Interviewer: The target is a DUF4440 domain-containing protein from Acinetobacter: MNKELIEQFEQSRFQALLDQDYELFKHLCDPDLTYVHSSGKVDNLNQYFEKLQNNYYEYLKIDYKINKVQIFDELVLVYAHFNAELLIQKQPATLNNLILAVLKRNGDELKLLASQPTPIK

The starting nanobody, numbered sequentially rather than by an antibody scheme, is: QVQLVESGGRLVQTGGSLRLSCAASGDLSSIDAMGWFRQAPGKEREFVAAIFLGSGSTYYADSVAGRFTISRDNAKNTVALQMNSLKPEDTAIYYCAALRTKGDDAVIPYWGQGTQVTVSS

Co-folded model of the target and the binder:
């Protein structure tokens, strides 16, 4: 497990959102996913996946810059800047967040287990 | 408090062109995107085009892509919609919008009064 493998995983899950390949996105997530939104609302995997499938979110552009990675036996912590342009309920919007992403490890295989944002104004 | 004033709506023939303009005033510091929506009689208001104020990126509804162009003049706080190859289906009241993102799950729109576009056969 190294930083390049982690960067490739994060790139893949965001590219899945941009390509609207939501089956791939779901595959890259752990079944016990906790997805926290900047509003304080929390989705599990099925709730977030249904929002994506119904075009509640439509990602147009994503810039994701990893600032720090901490690698443990069972988990990886990713600290990153997340900037996005998207549609929320068909209305143009932007996101600008500092993200903590928690990745679950199975050897060199990774799954998104949690995502927690802090908005940067 | 954002004020938006649309202009340029009129009757045009099928295949014709029209340019709409939107003058914006007030405090735009919290506005992430500006754009155009339209509402045909008996239908819901629908997204047409947007420009993201930070990046200058543009986005279009599939129904107008390749025919409409959104642009912004920062010096005049004006957003314009160039509409080419107009069809009767483009007949609607066109609304300028300024869009503020609230968390990562909502958008607060500010609307103009609307300008009528009618495309005759």
């Amino acid at each position: 497990m190294n930083k390049e493998l982690i960067e490739q995983f994060e790139q893949s899950r965001f590219q899945a959102l941009l390509d609207q390949d939501y089956e791939l996105f779901k595959h890259l997530c752990d079944p016990d996913l906790t997805y926290v939104h900047s509003s304080g609302k929390v989705d599990n995997l099925n709730q977030y996946f249904e929002k994506l499938q119904n075009n509640y979110y439509e990602y147009l552009k994503i810039d994701y810059k990893i600032n720090k990675v901490q690698i443990f036996d069972e988990l990886v912590l990713v600290y990153a800047h997340f900037n996005a342009e998207l549609l929320i309920q068909k209305q143009p919007a932007t996101l600008n967040n500092l993200i903590l992403a928690v990745l679950k490890r199975n050897g060199d295989e990774l799954k998104l287990l949690a995502s927690q944002p802090t908005p940067i104004k | 408090q954002v004020q938006l004033v649309e202009s340029g709506g009129r009757l045009v023939q099928t295949g014709g062109s029209l340019r709409l303009s939107c003058a914006a005033s007030g405090d735009l510091s919290s506005i992430d995107a500006m754009g155009w929506f339209r509402q045909a009689p008996g239908k819901e208001r629908e997204f047409v085009a947007a420009i993201f104020l930070g990046s200058g990126s543009t986005y279009y509804a599939d129904s107008v892509a390749g025919r409409f162009t959104i642009s912004r003049d920062n010096a005049k706080n004006t957003v314009a919609l160039q509409m080419n190859s107009l069809k009767p289906e483009d007949t609607a009241i066109y609304y300028c919008a300024a869009l503020r993102t609230k968390g990562d799950d909502a958008v607060i729109p500010y609307w103009g009064q609307g300008t009528q576009v009618t495309v005759s056969s």

Designer: All structures and binding effects here are computed, not measured, and may be mistaken.

Interviewer: Binder D32 touches target T94, binder F52 lies against target L60, E85 and P92 to T94, and binder D105 contacts target S39, K41 and Y56. Is D32E/F52I/D105S likely to hurt the interaction?

Designer: Yes, the predicted loss is large. I52 reaches only target E85 and T94, and S105 drops the salt bridge to target K41. Both the missing ring and the missing charge may matter.

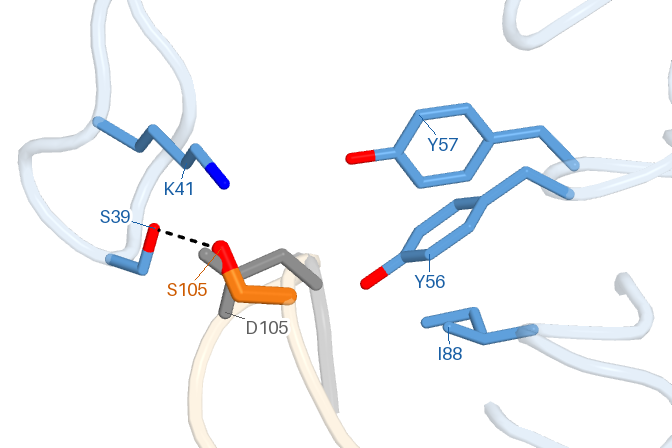
D105S, with the old side chain gray, the new one orange, and target residues including S39, K41 and Y56 blue. In every panel, a dashed line is a polar contact in that particular model; the text counts only contacts that most of the models share.

Interviewer: Binder L99 rests on target P92, binder G103 grazes the target's S38 loop, and binder D104 hydrogen-bonds to target H37, S38 and Y57. What's the likely effect of L99F/G103D/D104N?

Designer: A predicted gain, so this mutant becomes the baseline, the design that further replacements build on. F99 adds contact with target Q91, while N104 gives up those hydrogen bonds. The ring may outweigh that loss, though no replacement is isolated.

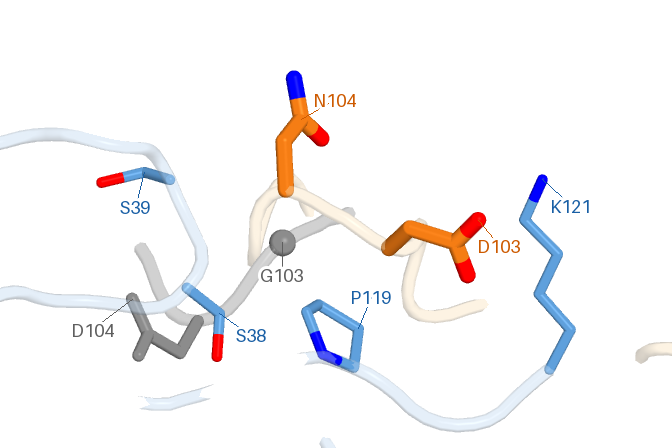
D104N and G103D near target S38, S39 and P119, with the old binder overlaid on the new pose.

Interviewer: Binder D105 now lies against target S38 and S39, bonding to the S38 backbone. Is D105G an improvement or a regression?

Designer: A predicted improvement, and it is kept. Glycine makes little contact, but binder N104 gains a backbone hydrogen bond to target S39, and binder F47 and P109 meet target L87 and Q91. Added flexibility may let CDR3 settle better.

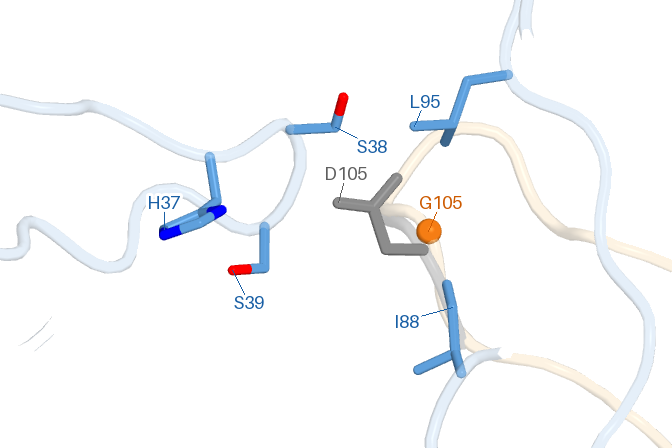
D105G beside target S38, S39 and I88.

Interviewer: What's the verdict on D32Q/F52L/F99M/N104K? The old residues touch target T94, the L60 to P92 surface, Q91 and S39.

Designer: Unfavourable, with far weaker predicted binding. No reliable bound arrangement emerges, so contacts can't explain it. Removing both aromatic rings from around target P92 is a plausible cause.

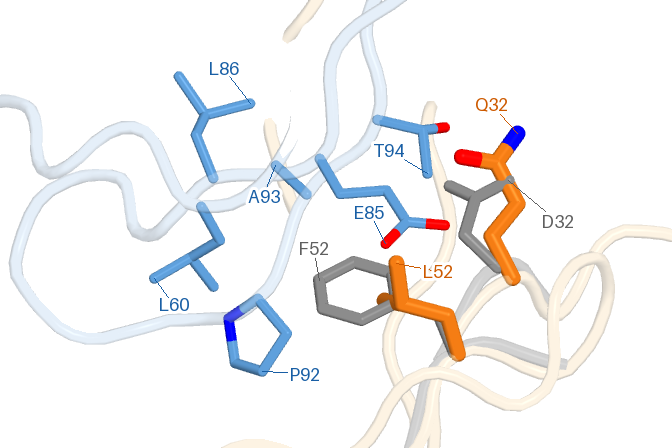
F52L and D32Q overlaid on the earlier pose, near target L60, P92 and T94.

Interviewer: Binder A33 and F99 touch target P92, while binder T101 and N104 bond to the target backbone at T94 and S39. Does A33V/F99W/T101R/N104Y bind less well than the baseline?

Designer: Yes, much less well in the prediction. V33 and W99 still touch target P92, and Y104 lies on target S38 and S39, but both backbone bonds disappear. Arginine may be too long to replace threonine against the target strand.

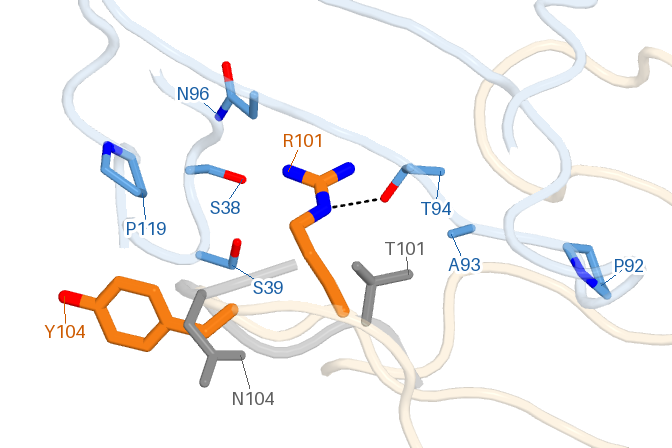
N104Y and T101R near target S38, S39, A93 and T94.

Interviewer: Binder F52 covers the patch around target L60, binder S55 bonds to target E85, and binder S57 brushes target K61 and E85. Is it correct that F52Q/S55R/S57R outperforms the baseline?

Designer: No, it is predicted to underperform badly, with no dependable pose. Arginines might seem suited to target E85, but their bulk, nearby target K61 or the lost ring could work against them.

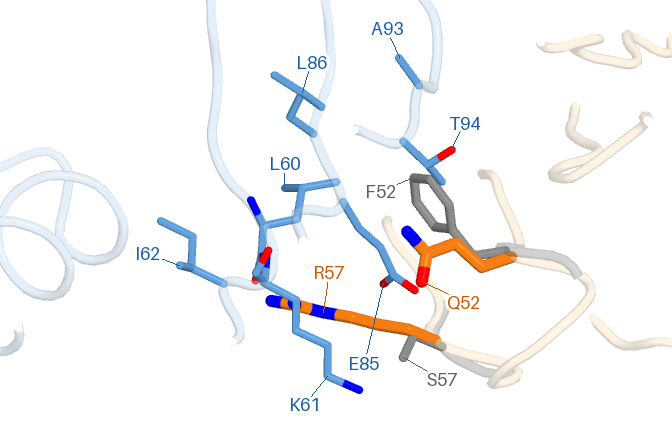
F52Q and S57R overlaid on the earlier pose, near target L60, K61 and E85.

Interviewer: Binder D32 bonds to target T94, binder N104 bonds to target S39, and binder G105 makes little contact. Is D32N/N104D/G105D likely to hurt?

Designer: No, predicted binding stays about the same, and the baseline stands. N32 keeps its bond, and the aspartates hydrogen-bond to target H37, S38, S39, Y56 and Y57. The cost of stripping water from charged groups may offset those bonds.

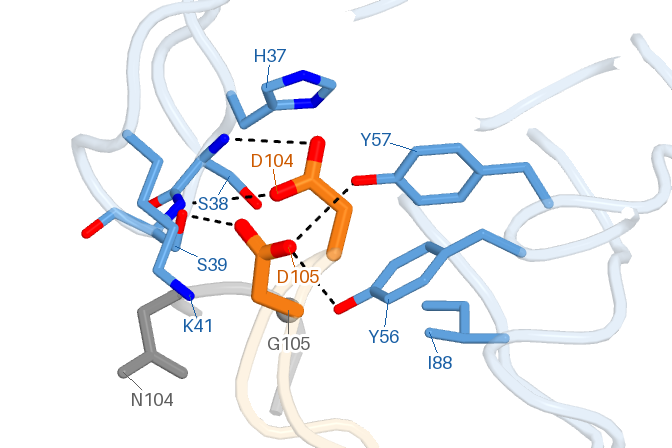
N104D and G105D near target H37, S39, K41 and Y57, with the old binder overlaid on the new pose.

Interviewer: Binder S57 only skims the target, while binder F99 and P109 both touch target Q91. What's the likely effect of S57F/F99V/P109I?

Designer: A large predicted loss. F57 gains packing against target L60 and K61, but V99 no longer reaches target Q91, and binder D32 loses its bond to target T94. Shrinking position 99 may loosen the centre of the interface.

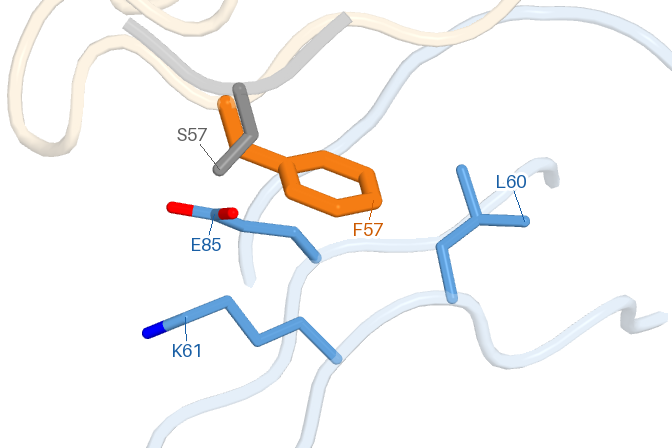
S57F beside target L60, K61 and E85.

Interviewer: Binder F52 covers its patch, and binder S55, T101 and N104 bond to target E85, T94 and S39. Is F52N/S55N/T101Q/N104L an improvement or a regression?

Designer: A steep predicted regression. The placement is too uncertain to read contacts from, but a small polar residue at 52 probably suits that largely nonpolar surface poorly.

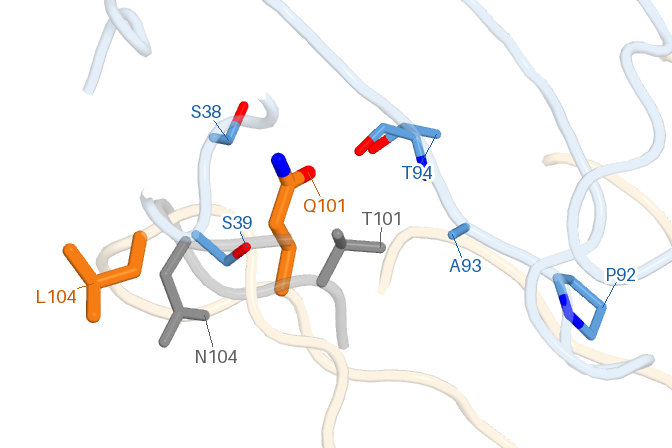
N104L and T101Q overlaid on the earlier pose, near target S39, A93 and T94.

Interviewer: What's the verdict on F52W/N104D/G105D/A106N? Binder F52 and N104 make those same contacts, binder G105 grazes target S38 and I88, and binder A106 has no steady partner.

Designer: Favourable: predicted binding improves, and this is the new baseline. W52 extends to target L87 and hydrogen-bonds to the target A93 backbone, while the aspartates rebuild their polar network. That pair gives no net gain alongside D32N, so tryptophan is a likely contributor, though it isn't isolated.

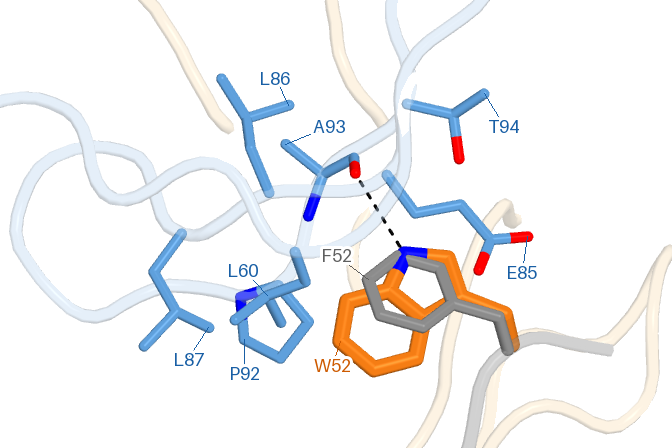
F52W among target L60, E85, L87, P92 and A93.

Interviewer: Binder S55 bonds to target E85, binder F99 covers target Q91 and P92, and binder P109 just reaches target Q91. Does S55N/F99N/P109Y bind less well?

Designer: Yes, far less well by prediction. N55 keeps its bond, N99 bonds to the target P92 backbone, and Y109 leans on target Q91. These contacts apparently don't make up for the phenyl ring's packing.

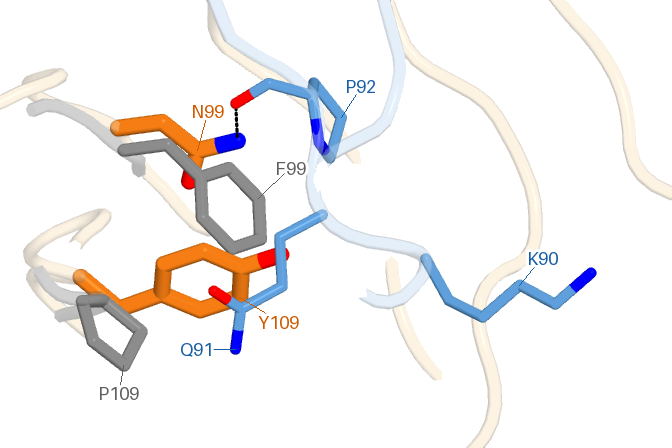
F99N and P109Y near target K90, Q91 and P92.

Interviewer: Binder W52 spans its patch, binder D103 rests on target S38 and S39, and binder N106 and P109 make only glancing contact. Does W52F/D103G/N106G/P109A outperform the baseline?

Designer: No, it is predicted to fall far short. F52 loses target L87 and the A93 bond, G103 hardly touches the target, and binder D105 loses its bonds to target Y56 and Y57. A smaller ring and a floppier loop may both contribute.

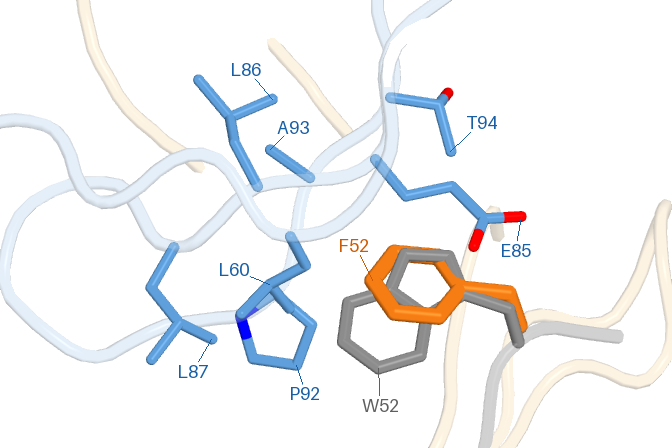
W52F among target L60, L87, P92 and A93.

Interviewer: Binder S55 bonds to target E85, binder Y59 lies on target L60 and L87, and binder D104 and D105 hold the polar network. Is S55T/Y59K/D104N/D105E likely to hurt?

Designer: Yes, predicted binding weakens. T55 keeps its bond, but K59 loses target L87, N104 retains only faint contact, and E105 shifts from target K41 toward S38 and L95. The network seems sensitive to charge and side-chain length.

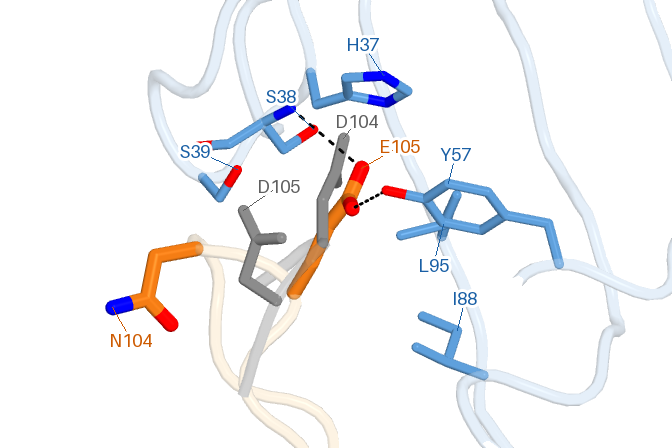
D105E and D104N near target H37, S38, Y57 and L95, with the old binder overlaid on the new pose.

Interviewer: Binder T101 bonds to target T94, while binder D103, D105 and, faintly, N106 touch target S39. What's the likely effect of T101Y/D103E/D105K/N106H?

Designer: A large predicted loss. H106 bonds to target S39, but Y101 loses the backbone bond, K105 finds no stable partner, and binder D104 leaves target H37. Target K41 may repel the new lysine.

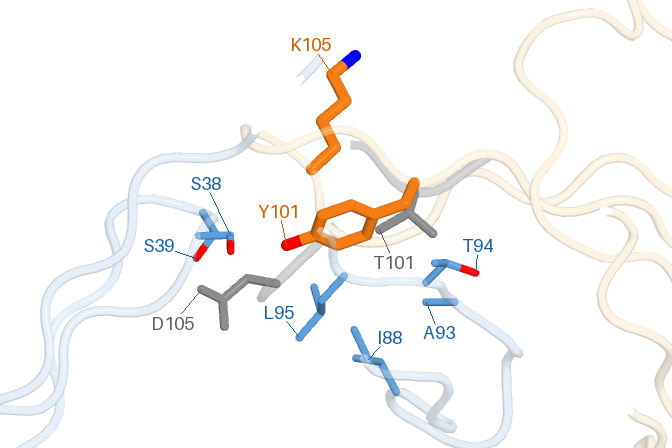
D105K and T101Y near target S39, T94 and L95, with the old binder overlaid on the new pose.

Interviewer: Is Y59A, which removes the binder ring lying on target L60 and L87, an improvement or a regression?

Designer: Neither; it is predicted to be on par, so the baseline stays. Alanine scarcely reaches target L60, which suggests the tyrosine's packing adds little here.

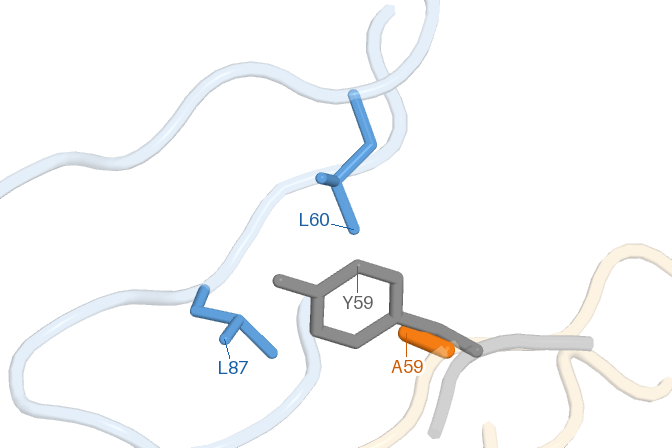
Y59A beside target L60 and L87.

Interviewer: Binder V107 sits against target I88 and Q91. What's the verdict on V107L?

Designer: Neutral. Predicted binding is about unchanged, and the replacement isn't kept. Leucine retains those contacts and adds target A93, so there seems to be room for extra bulk but little reward.

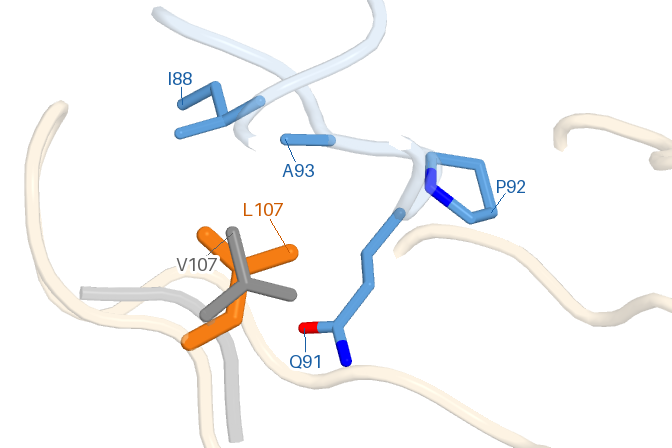
V107L near target I88, Q91 and A93.

Interviewer: Which design comes out best overall?

Designer: The F52W/N104D/G105D/A106N mutant, with a confidently modelled interface and far better predicted binding than the start. Binder positions 104 and 105 are back to their original aspartates, so the net replacements are F52W/L99F/G103D/A106N.

Its sequence is: QVQLVESGGRLVQTGGSLRLSCAASGDLSSIDAMGWFRQAPGKEREFVAAIWLGSGSTYYADSVAGRFTISRDNAKNTVALQMNSLKPEDTAIYYCAAFRTKDDDNVIPYWGQGTQVTVSS

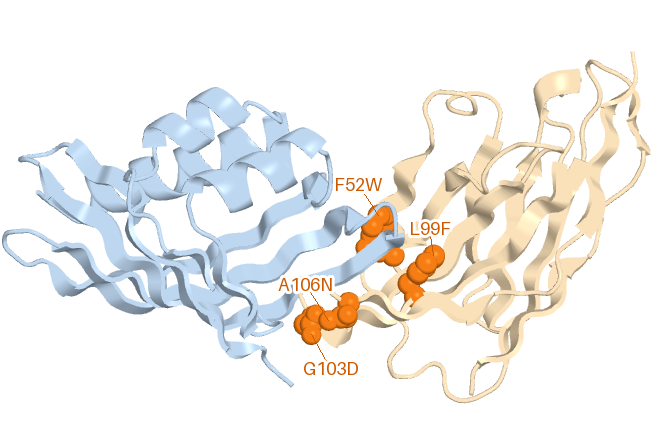
The whole final complex, with the target pale blue, the binder pale orange and side chains that differ from the start as orange spheres.

Interviewer: What does this target want from a binder?

Designer: The predictions favour aromatic rings around target P92: tryptophan at binder 52, which also reaches target L60, L87 and the A93 backbone, and phenylalanine at binder 99, which also covers target Q91. Small hydroxyl residues fit alongside, with binder S55 bonding to target E85 and binder T101 to the target T94 backbone.

Aspartates at binder 104 and 105 suit the polar site around target H37, S39, K41 and Y57, although glycine beats aspartate at 105 when 104 is asparagine. Binder 59 tolerates alanine, and 107 tolerates leucine.

The predictions disfavour nonaromatic residues at binder 52 and 99, bulky ones at 101, and lysine at 105. Most of those replacements come in groups, so their individual roles remain inferences.